Reshaping a minibinder against a DUF4873 protein

Our starting design is a helical minibinder of 78 residues that lays three of its helices against a DUF4873 domain-containing protein from Streptomycetaceae. The structures and the shifts in binding described here all come from computation, and none has been checked by experiment.

Target: MDDIEDNQPTEAYIGPATVVTSSGFIPVEAELFIRPDPTGTTVLKTWSGHLEADTDVNLFAVATSPCTLRLPDGREGTFMPGAVTVGTGVIPVTGRGLAPFASE

Starting binder: SYAREELLEWLRERLSEGEGERLLSLTREVIREMGANFDEETIERIMFFVANNLGDIGKKSEEEIKDQVRIAVKMALQ

Backbone model:
């Protein structure tokens, strides 16, 4: 119990967003979380989760490059795509730098 | 572009020179077999897809790599 309880997210974003790619904008539904660094050697927070696009959207541009995520209020963050399974519309996300939904 | 530079940096950090050469050779082979024609940036994006999805390329067979390349080529052709 203690391992799961020790790494609970401090903030979350569940809602619409847009992936900005070289070929255009892809609307997604995001489920993202900020968690403390589990190793405890630095005071860094990480953000991760997944995005869901329509299954008929070609995910090539998202799956093949670091991408920008834009929230409805205009804030942006950069993420690395995780391993994408073709046909699911699901894009795993590992954030780079500051989460775009962080309150401060 | 800036996004392309980040992609290239990721590839250099993730792949040894030998792994990069092997992945590029297999990628070009599959592109040729499928009758496709892509610019250099698209080839680099396919390489990213394969390396990111498979993980340690050095431990993967030629068949495993080519199967992933075929998936990426089909996506690029949509």

On the binder's first helix, Glu6 forms a salt bridge with target Arg96, Leu7 rests on Ser65, and Trp10 on Met80. Its third helix brings Arg45, Phe48 and Phe49 against the target's short helix around Thr64, while Asn52 and Asn53 reach Pro81 and Ala83. From its fourth helix, Met75 and Ala76 meet target Phe60. We compare each candidate with the reference, the best design so far, beginning with this one.

The first candidate combines Leu7Ala and Phe49Met, and predicted binding is about the same. Alanine only grazes target Ser65, while methionine takes over the ring's packing on Ala63 and Thr64. A flexible hydrophobic chain seems able to stand in for the aromatic one. The reference stays.

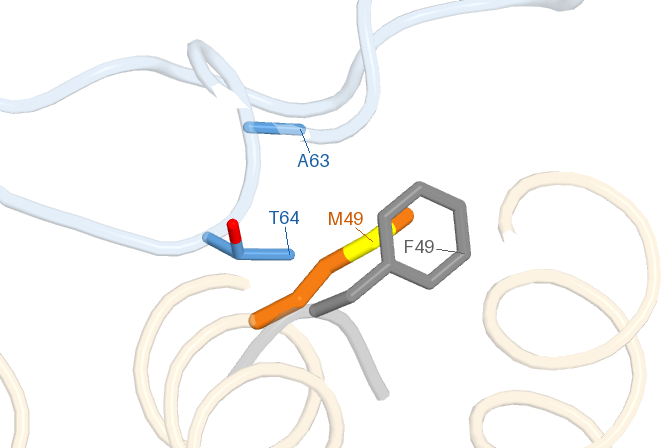
Phe49Met beside target Ala63 and Thr64, with the old side chain gray, the new one orange and target residues blue. Each close-up shows one of several predicted models, with close polar atoms joined by dashes; the description keeps to bonds found in a majority of the models.

Asn52Ser with Ala76Asn is predicted to bind far worse, and no reliable bound arrangement emerges. In the reference, Asn52 hydrogen-bonds to the backbone of target Pro81, and Ala76 lies against Phe60. Serine may be too short for that bond, or asparagine too polar and bulky beside the ring; we cannot separate the two.

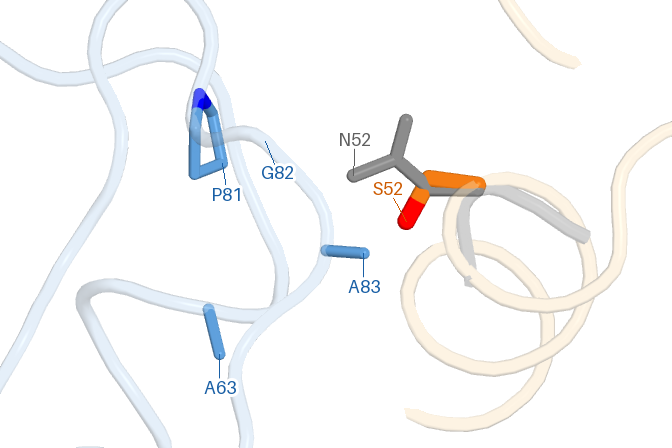
Asn52Ser, overlaid on the reference pose, near target Pro81, Gly82 and Ala83.

Arg45Gln leaves predicted binding essentially unchanged. Arginine hydrogen-bonds to target Ser22 and Thr64 and packs on Phe60 and Thr64. Glutamine keeps all of this except the bond to Ser22, which suggests that neither that bond nor the positive charge is essential. We keep arginine.

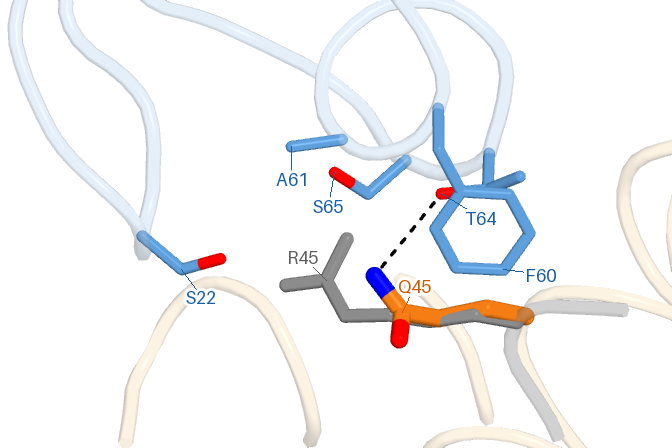
Arg45Gln among target Ser22, Phe60 and Thr64.

Arg45Leu together with Gln78Tyr is predicted to weaken binding sharply, and the binder cannot be placed with confidence. Leucine lacks the polar tip that lets arginine or glutamine bond to target Thr64. That is a plausible cause, but the pair also puts a large ring at the binder's end, where Gln78 lies against target Asn58.

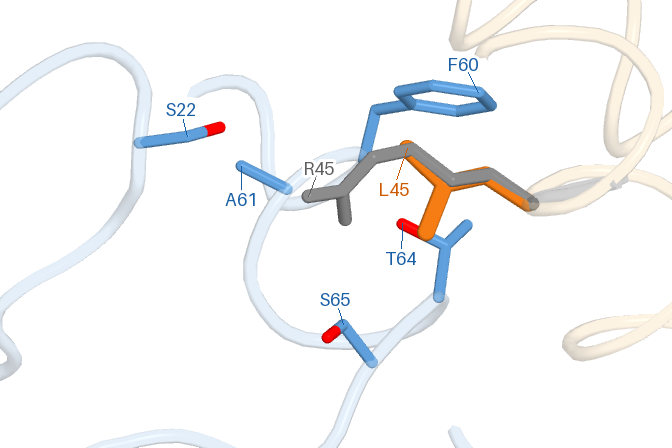
Arg45Leu, superimposed on the reference pose, with target Ser22, Phe60 and Thr64.

Ala3Glu is predicted to bind better. Alanine hardly reaches target Ser65, whereas glutamate packs against it and hydrogen-bonds to Ser22, including its backbone. The longer side chain apparently gives the start of the first helix a hold on polar groups that were out of reach. This candidate becomes the reference.

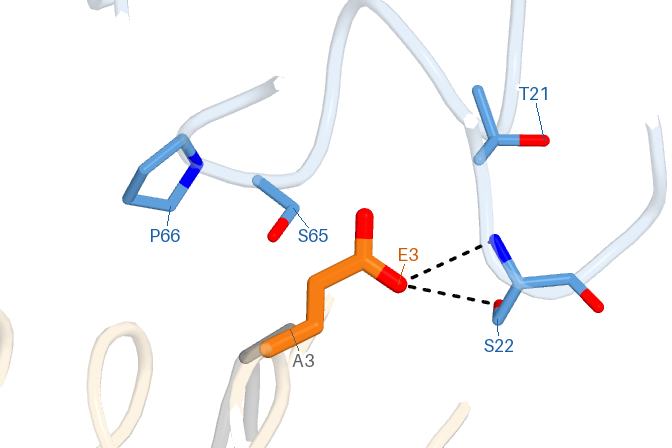
Ala3Glu next to target Ser22, Ser65 and Pro66.

With Glu6Tyr and Phe48Gln, predicted binding is much weaker and the model finds no dependable pose. The pair removes both the salt bridge to target Arg96 and a ring that spans Thr64, Ser65, Pro66, Met80 and Pro81. Glutamine would cover that largely nonpolar surface poorly, though the tyrosine may share the blame.

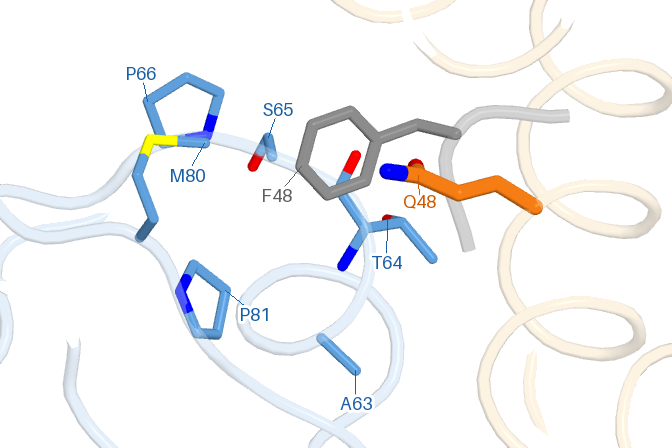
Phe48Gln amid target Thr64, Ser65, Pro66, Met80 and Pro81.

Met75Gln is predicted to bind far worse. Methionine packs on target Leu59, Phe60 and Val86, and its backbone hydrogen-bonds to Asn58. Glutamine keeps the backbone bond and still touches Phe60 and Val86, but loses Leu59; elsewhere, binder Glu3 gives up a bond to Ser22. A polar amide probably fits badly among these greasy neighbors.

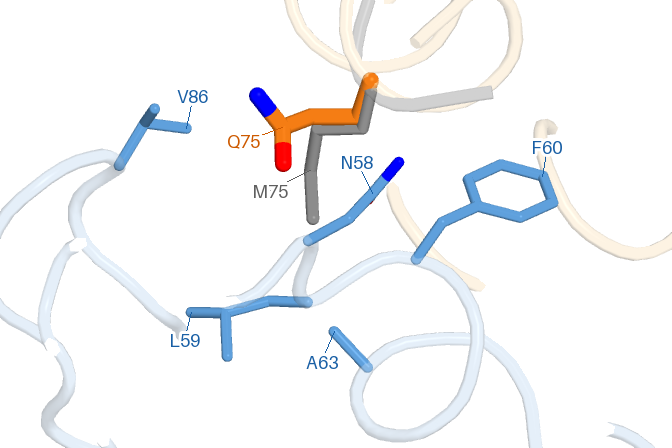
Met75Gln with target Asn58, Leu59, Phe60 and Val86.

Met75Val is also predicted to weaken binding greatly. Valine is hydrophobic, yet it too keeps target Asn58, Phe60 and Val86 while losing Leu59. In both variants binder Arg45 gains a hydrogen bond to Ser65, without rescuing either. Together they suggest that this site needs length as well as nonpolar character, so Met75 stays.

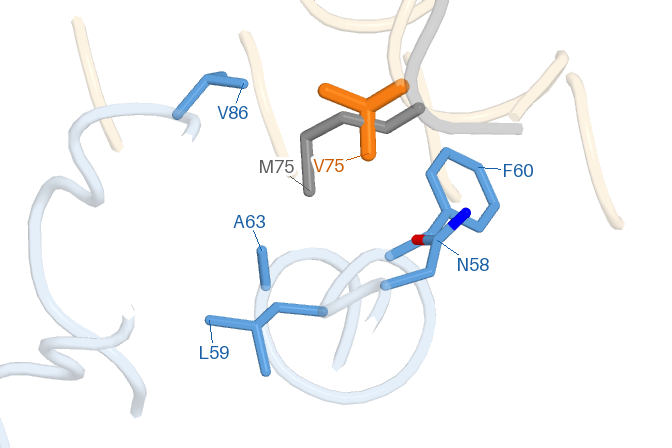
Met75Val with target Leu59, Phe60 and Val86.

Glu6Ile is predicted to strengthen binding. The salt bridge to target Arg96 gives way to packing against Pro66 and Arg96 itself. Nearby, binder Glu3 trades a hydrogen bond to Ser22 for one to Thr68. An exposed salt bridge competes with water and often contributes little, so nonpolar contact may be worth more here. We carry Ile6 forward.

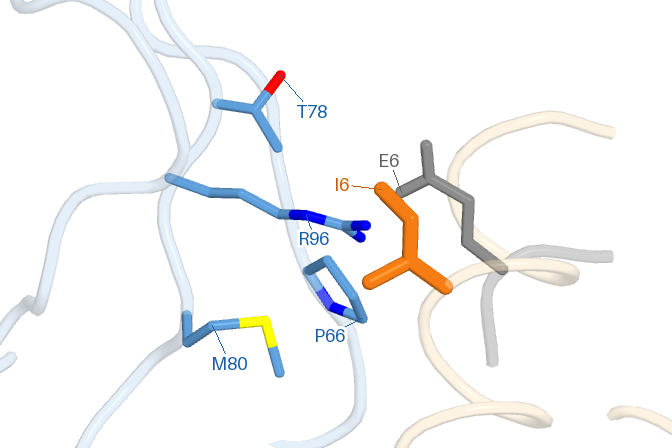
Glu6Ile facing target Pro66, Thr78, Met80 and Arg96.

Glu62Lys with Ala72Val is predicted to bind better. Position 62 has no lasting contact with the target in either form. At position 72, valine packs on target Phe60, which alanine only brushes, and binder Asn53 gains a hydrogen bond to the backbone of Val84. Fuller packing on the ring is the likelier explanation, although the charge reversal is not tested separately. Both substitutions enter the reference.

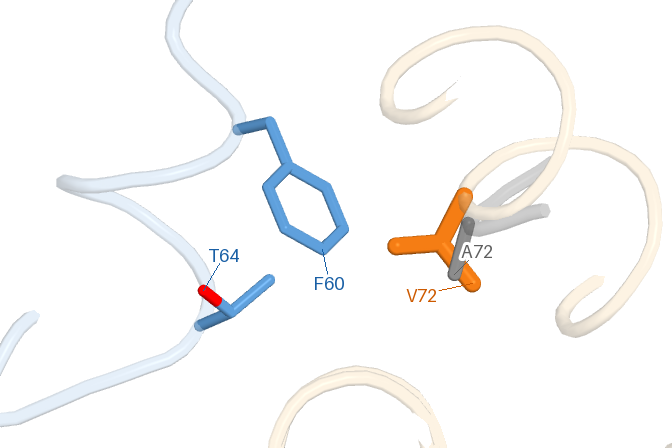
Ala72Val beside target Phe60 and Thr64.

For Ile6Leu with Leu7Ile, predicted binding is far weaker. In the current reference, Ile6 packs on target Pro66, Met80 and Arg96, but leucine keeps only Pro66. At position 7, isoleucine keeps Ser65 and loses Pro66, and binder Glu3 loses its hold on Pro66 and Thr68. These residues are isomers, so the branching of the side chains appears to matter, at one position or both.

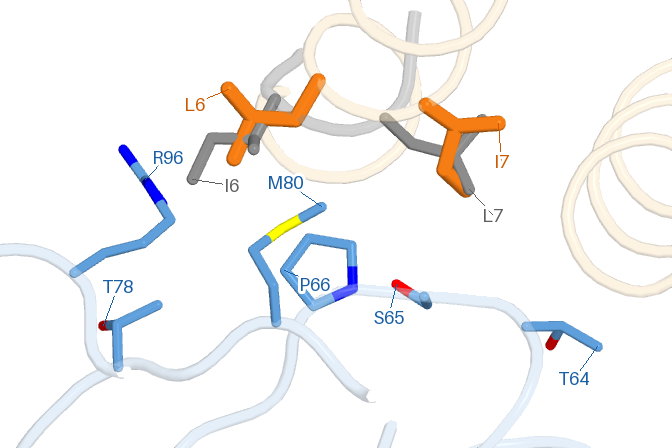
Ile6Leu and Leu7Ile near target Ser65, Pro66, Met80 and Arg96.

Ile6Trp with Asn53Tyr is predicted to bind much worse. Tryptophan packs on target Ser65, Pro66 and Met80 but misses Arg96, while binder Leu7 loses its packing and Glu3 its bond to Thr68. Tyrosine touches Thr85, giving up asparagine's contact with Ala83 and its bond to Val84. Binder Phe49 gains Val84 and Val86, yet the large rings seem to disturb more than they add. Either could be responsible.

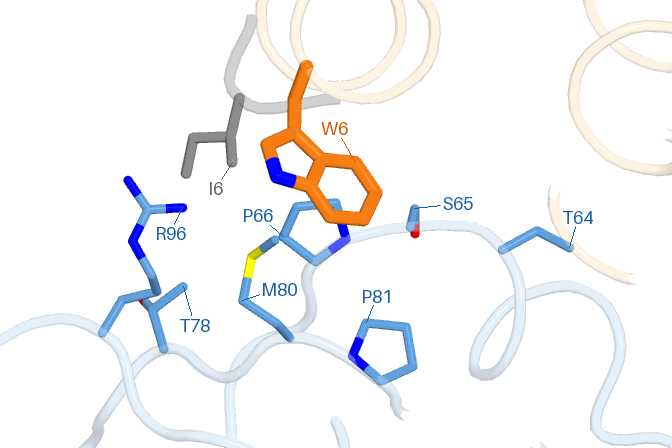
Ile6Trp among target Ser65, Pro66, Met80 and Arg96.

Asp39Ser makes no appreciable difference to predicted binding. This residue sits in a binder loop and has no stable target contact before or after, so its charge apparently matters little. The reference is retained.

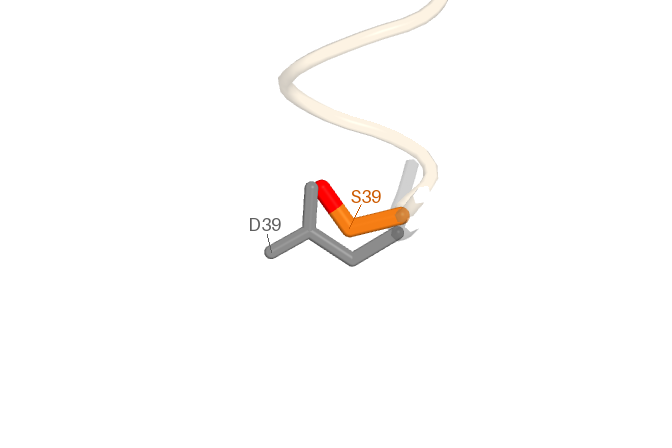
Asp39Ser, with no target residue near enough to draw.

With Leu7Met, predicted binding stays about level. Methionine keeps target Pro66 and lets go of Ser65. Around it, binder Phe48 gains Pro66 while Ile6 loses Met80, and these small exchanges may balance out. We stay with leucine.

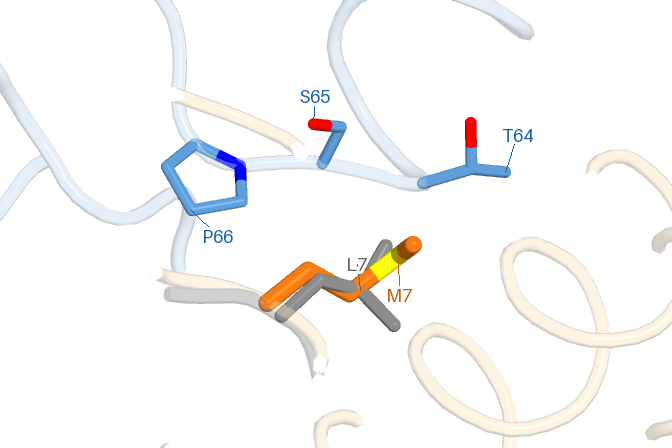
Leu7Met alongside target Thr64, Ser65 and Pro66.

Ile31Ala is predicted to bind about as well as the reference. It lies on the binder's second helix, where neither side chain makes steady contact with the target. That fits the result, although it says little about the stability of the binder's own fold. Ile31 stays.

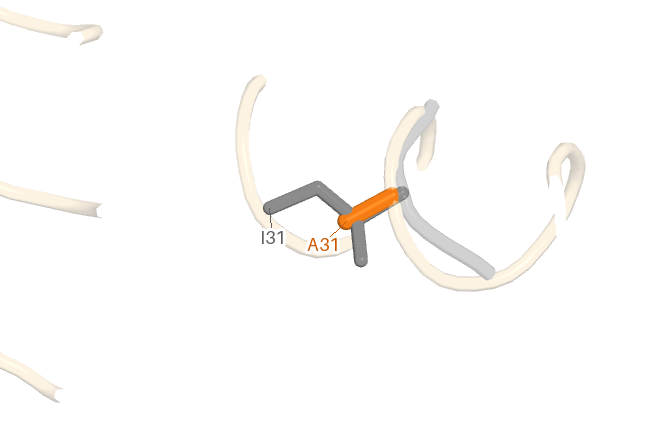
Ile31Ala, with no target residue within drawing range.

Ile46Ser has little effect on predicted binding. Isoleucine packs on target Phe60, and serine scarcely touches it. Binder Ile6 also loses Met80, and Asn53 its bond to Val84. The contacts do not explain why these losses cost so little, and the reference stands.

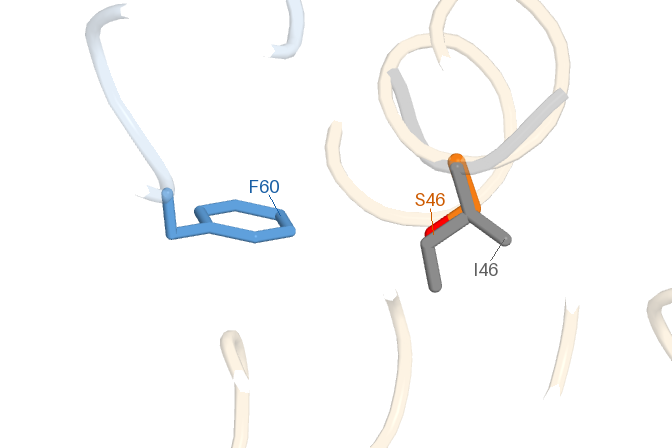
Ile46Ser next to target Phe60.

Leu7Ser with Ala76Tyr is predicted to weaken binding drastically, with no trustworthy placement of the binder. Leucine's packing on target Ser65 and Pro66 is at stake, as is alanine's close fit against Phe60. Since position 7 has tolerated methionine and, in an earlier pair, alanine, crowding by tyrosine is the stronger suspect, though this remains an inference.

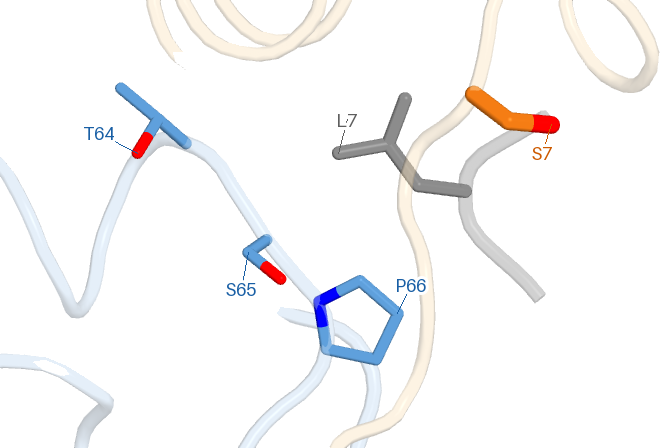
Leu7Ser, laid over the reference pose, near target Ser65 and Pro66.

Ile6Gln is predicted to bind far worse. Glutamine abandons target Pro66, Met80 and Arg96 and only skims Thr78. Binder Glu3 swings from Pro66 and Thr68 back to Ser22, and Leu7 loses Pro66. Glutamine offers neither isoleucine's nonpolar surface nor the original glutamate's salt bridge, which may be why the helix seats poorly.

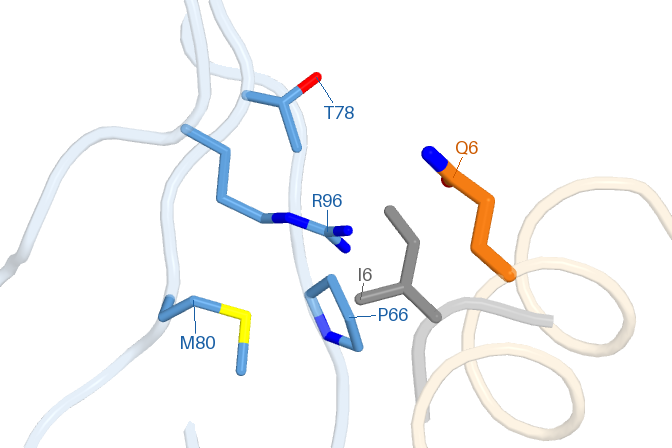
Ile6Gln near target Pro66, Thr78, Met80 and Arg96.

The best design overall carries Ala3Glu, Glu6Ile, Glu62Lys and Ala72Val. It is predicted to bind far better than the starting design, and its interface is modelled with confidence.

Final binder: SYEREILLEWLRERLSEGEGERLLSLTREVIREMGANFDEETIERIMFFVANNLGDIGKKSKEEIKDQVRIVVKMALQ

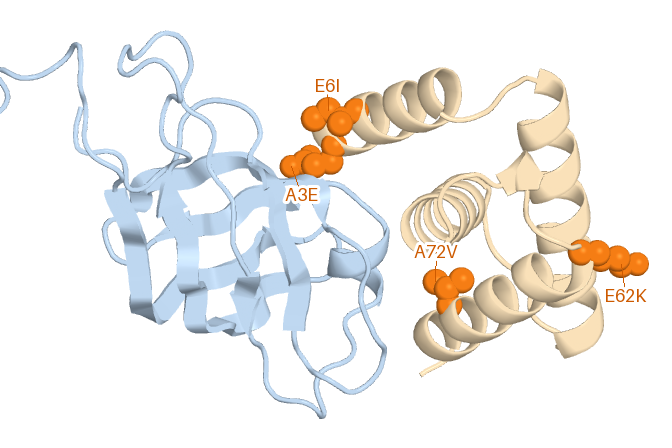
The final complex, with the target pale blue, the binder pale orange and the side chains changed from the start as orange spheres.

So what does this target want? The predictions favor close nonpolar packing on two patches. At target Pro66, Met80 and Arg96, they favor isoleucine at binder position 6, with Trp10 and Phe48 also covering Met80. At target Leu59, Phe60 and Val86, they favor the long hydrophobic chain of Met75, with Val72 and a small Ala76 against the ring, although those last two are only tested in pairs.

Around these patches, the predictions favor polar side chains with enough reach: glutamate at binder position 3 for target Thr68 or Ser22, and arginine or glutamine at 45 for Thr64. Asn52 and Asn53, which bond to the target backbone, are prudent to keep. Positions 7, 46 and 49 accept some change, and the substitutions at 31 and 39 matter little.

The clearest things to avoid are glutamine at binder position 6 and glutamine or valine at 75. Larger residues at 76, a polar residue at 48, leucine at 45 and other shapes at 6 also call for caution, though each comes paired with another substitution. Throughout, the predictions favor a side chain that fits its patch over one that is merely larger or more hydrophobic.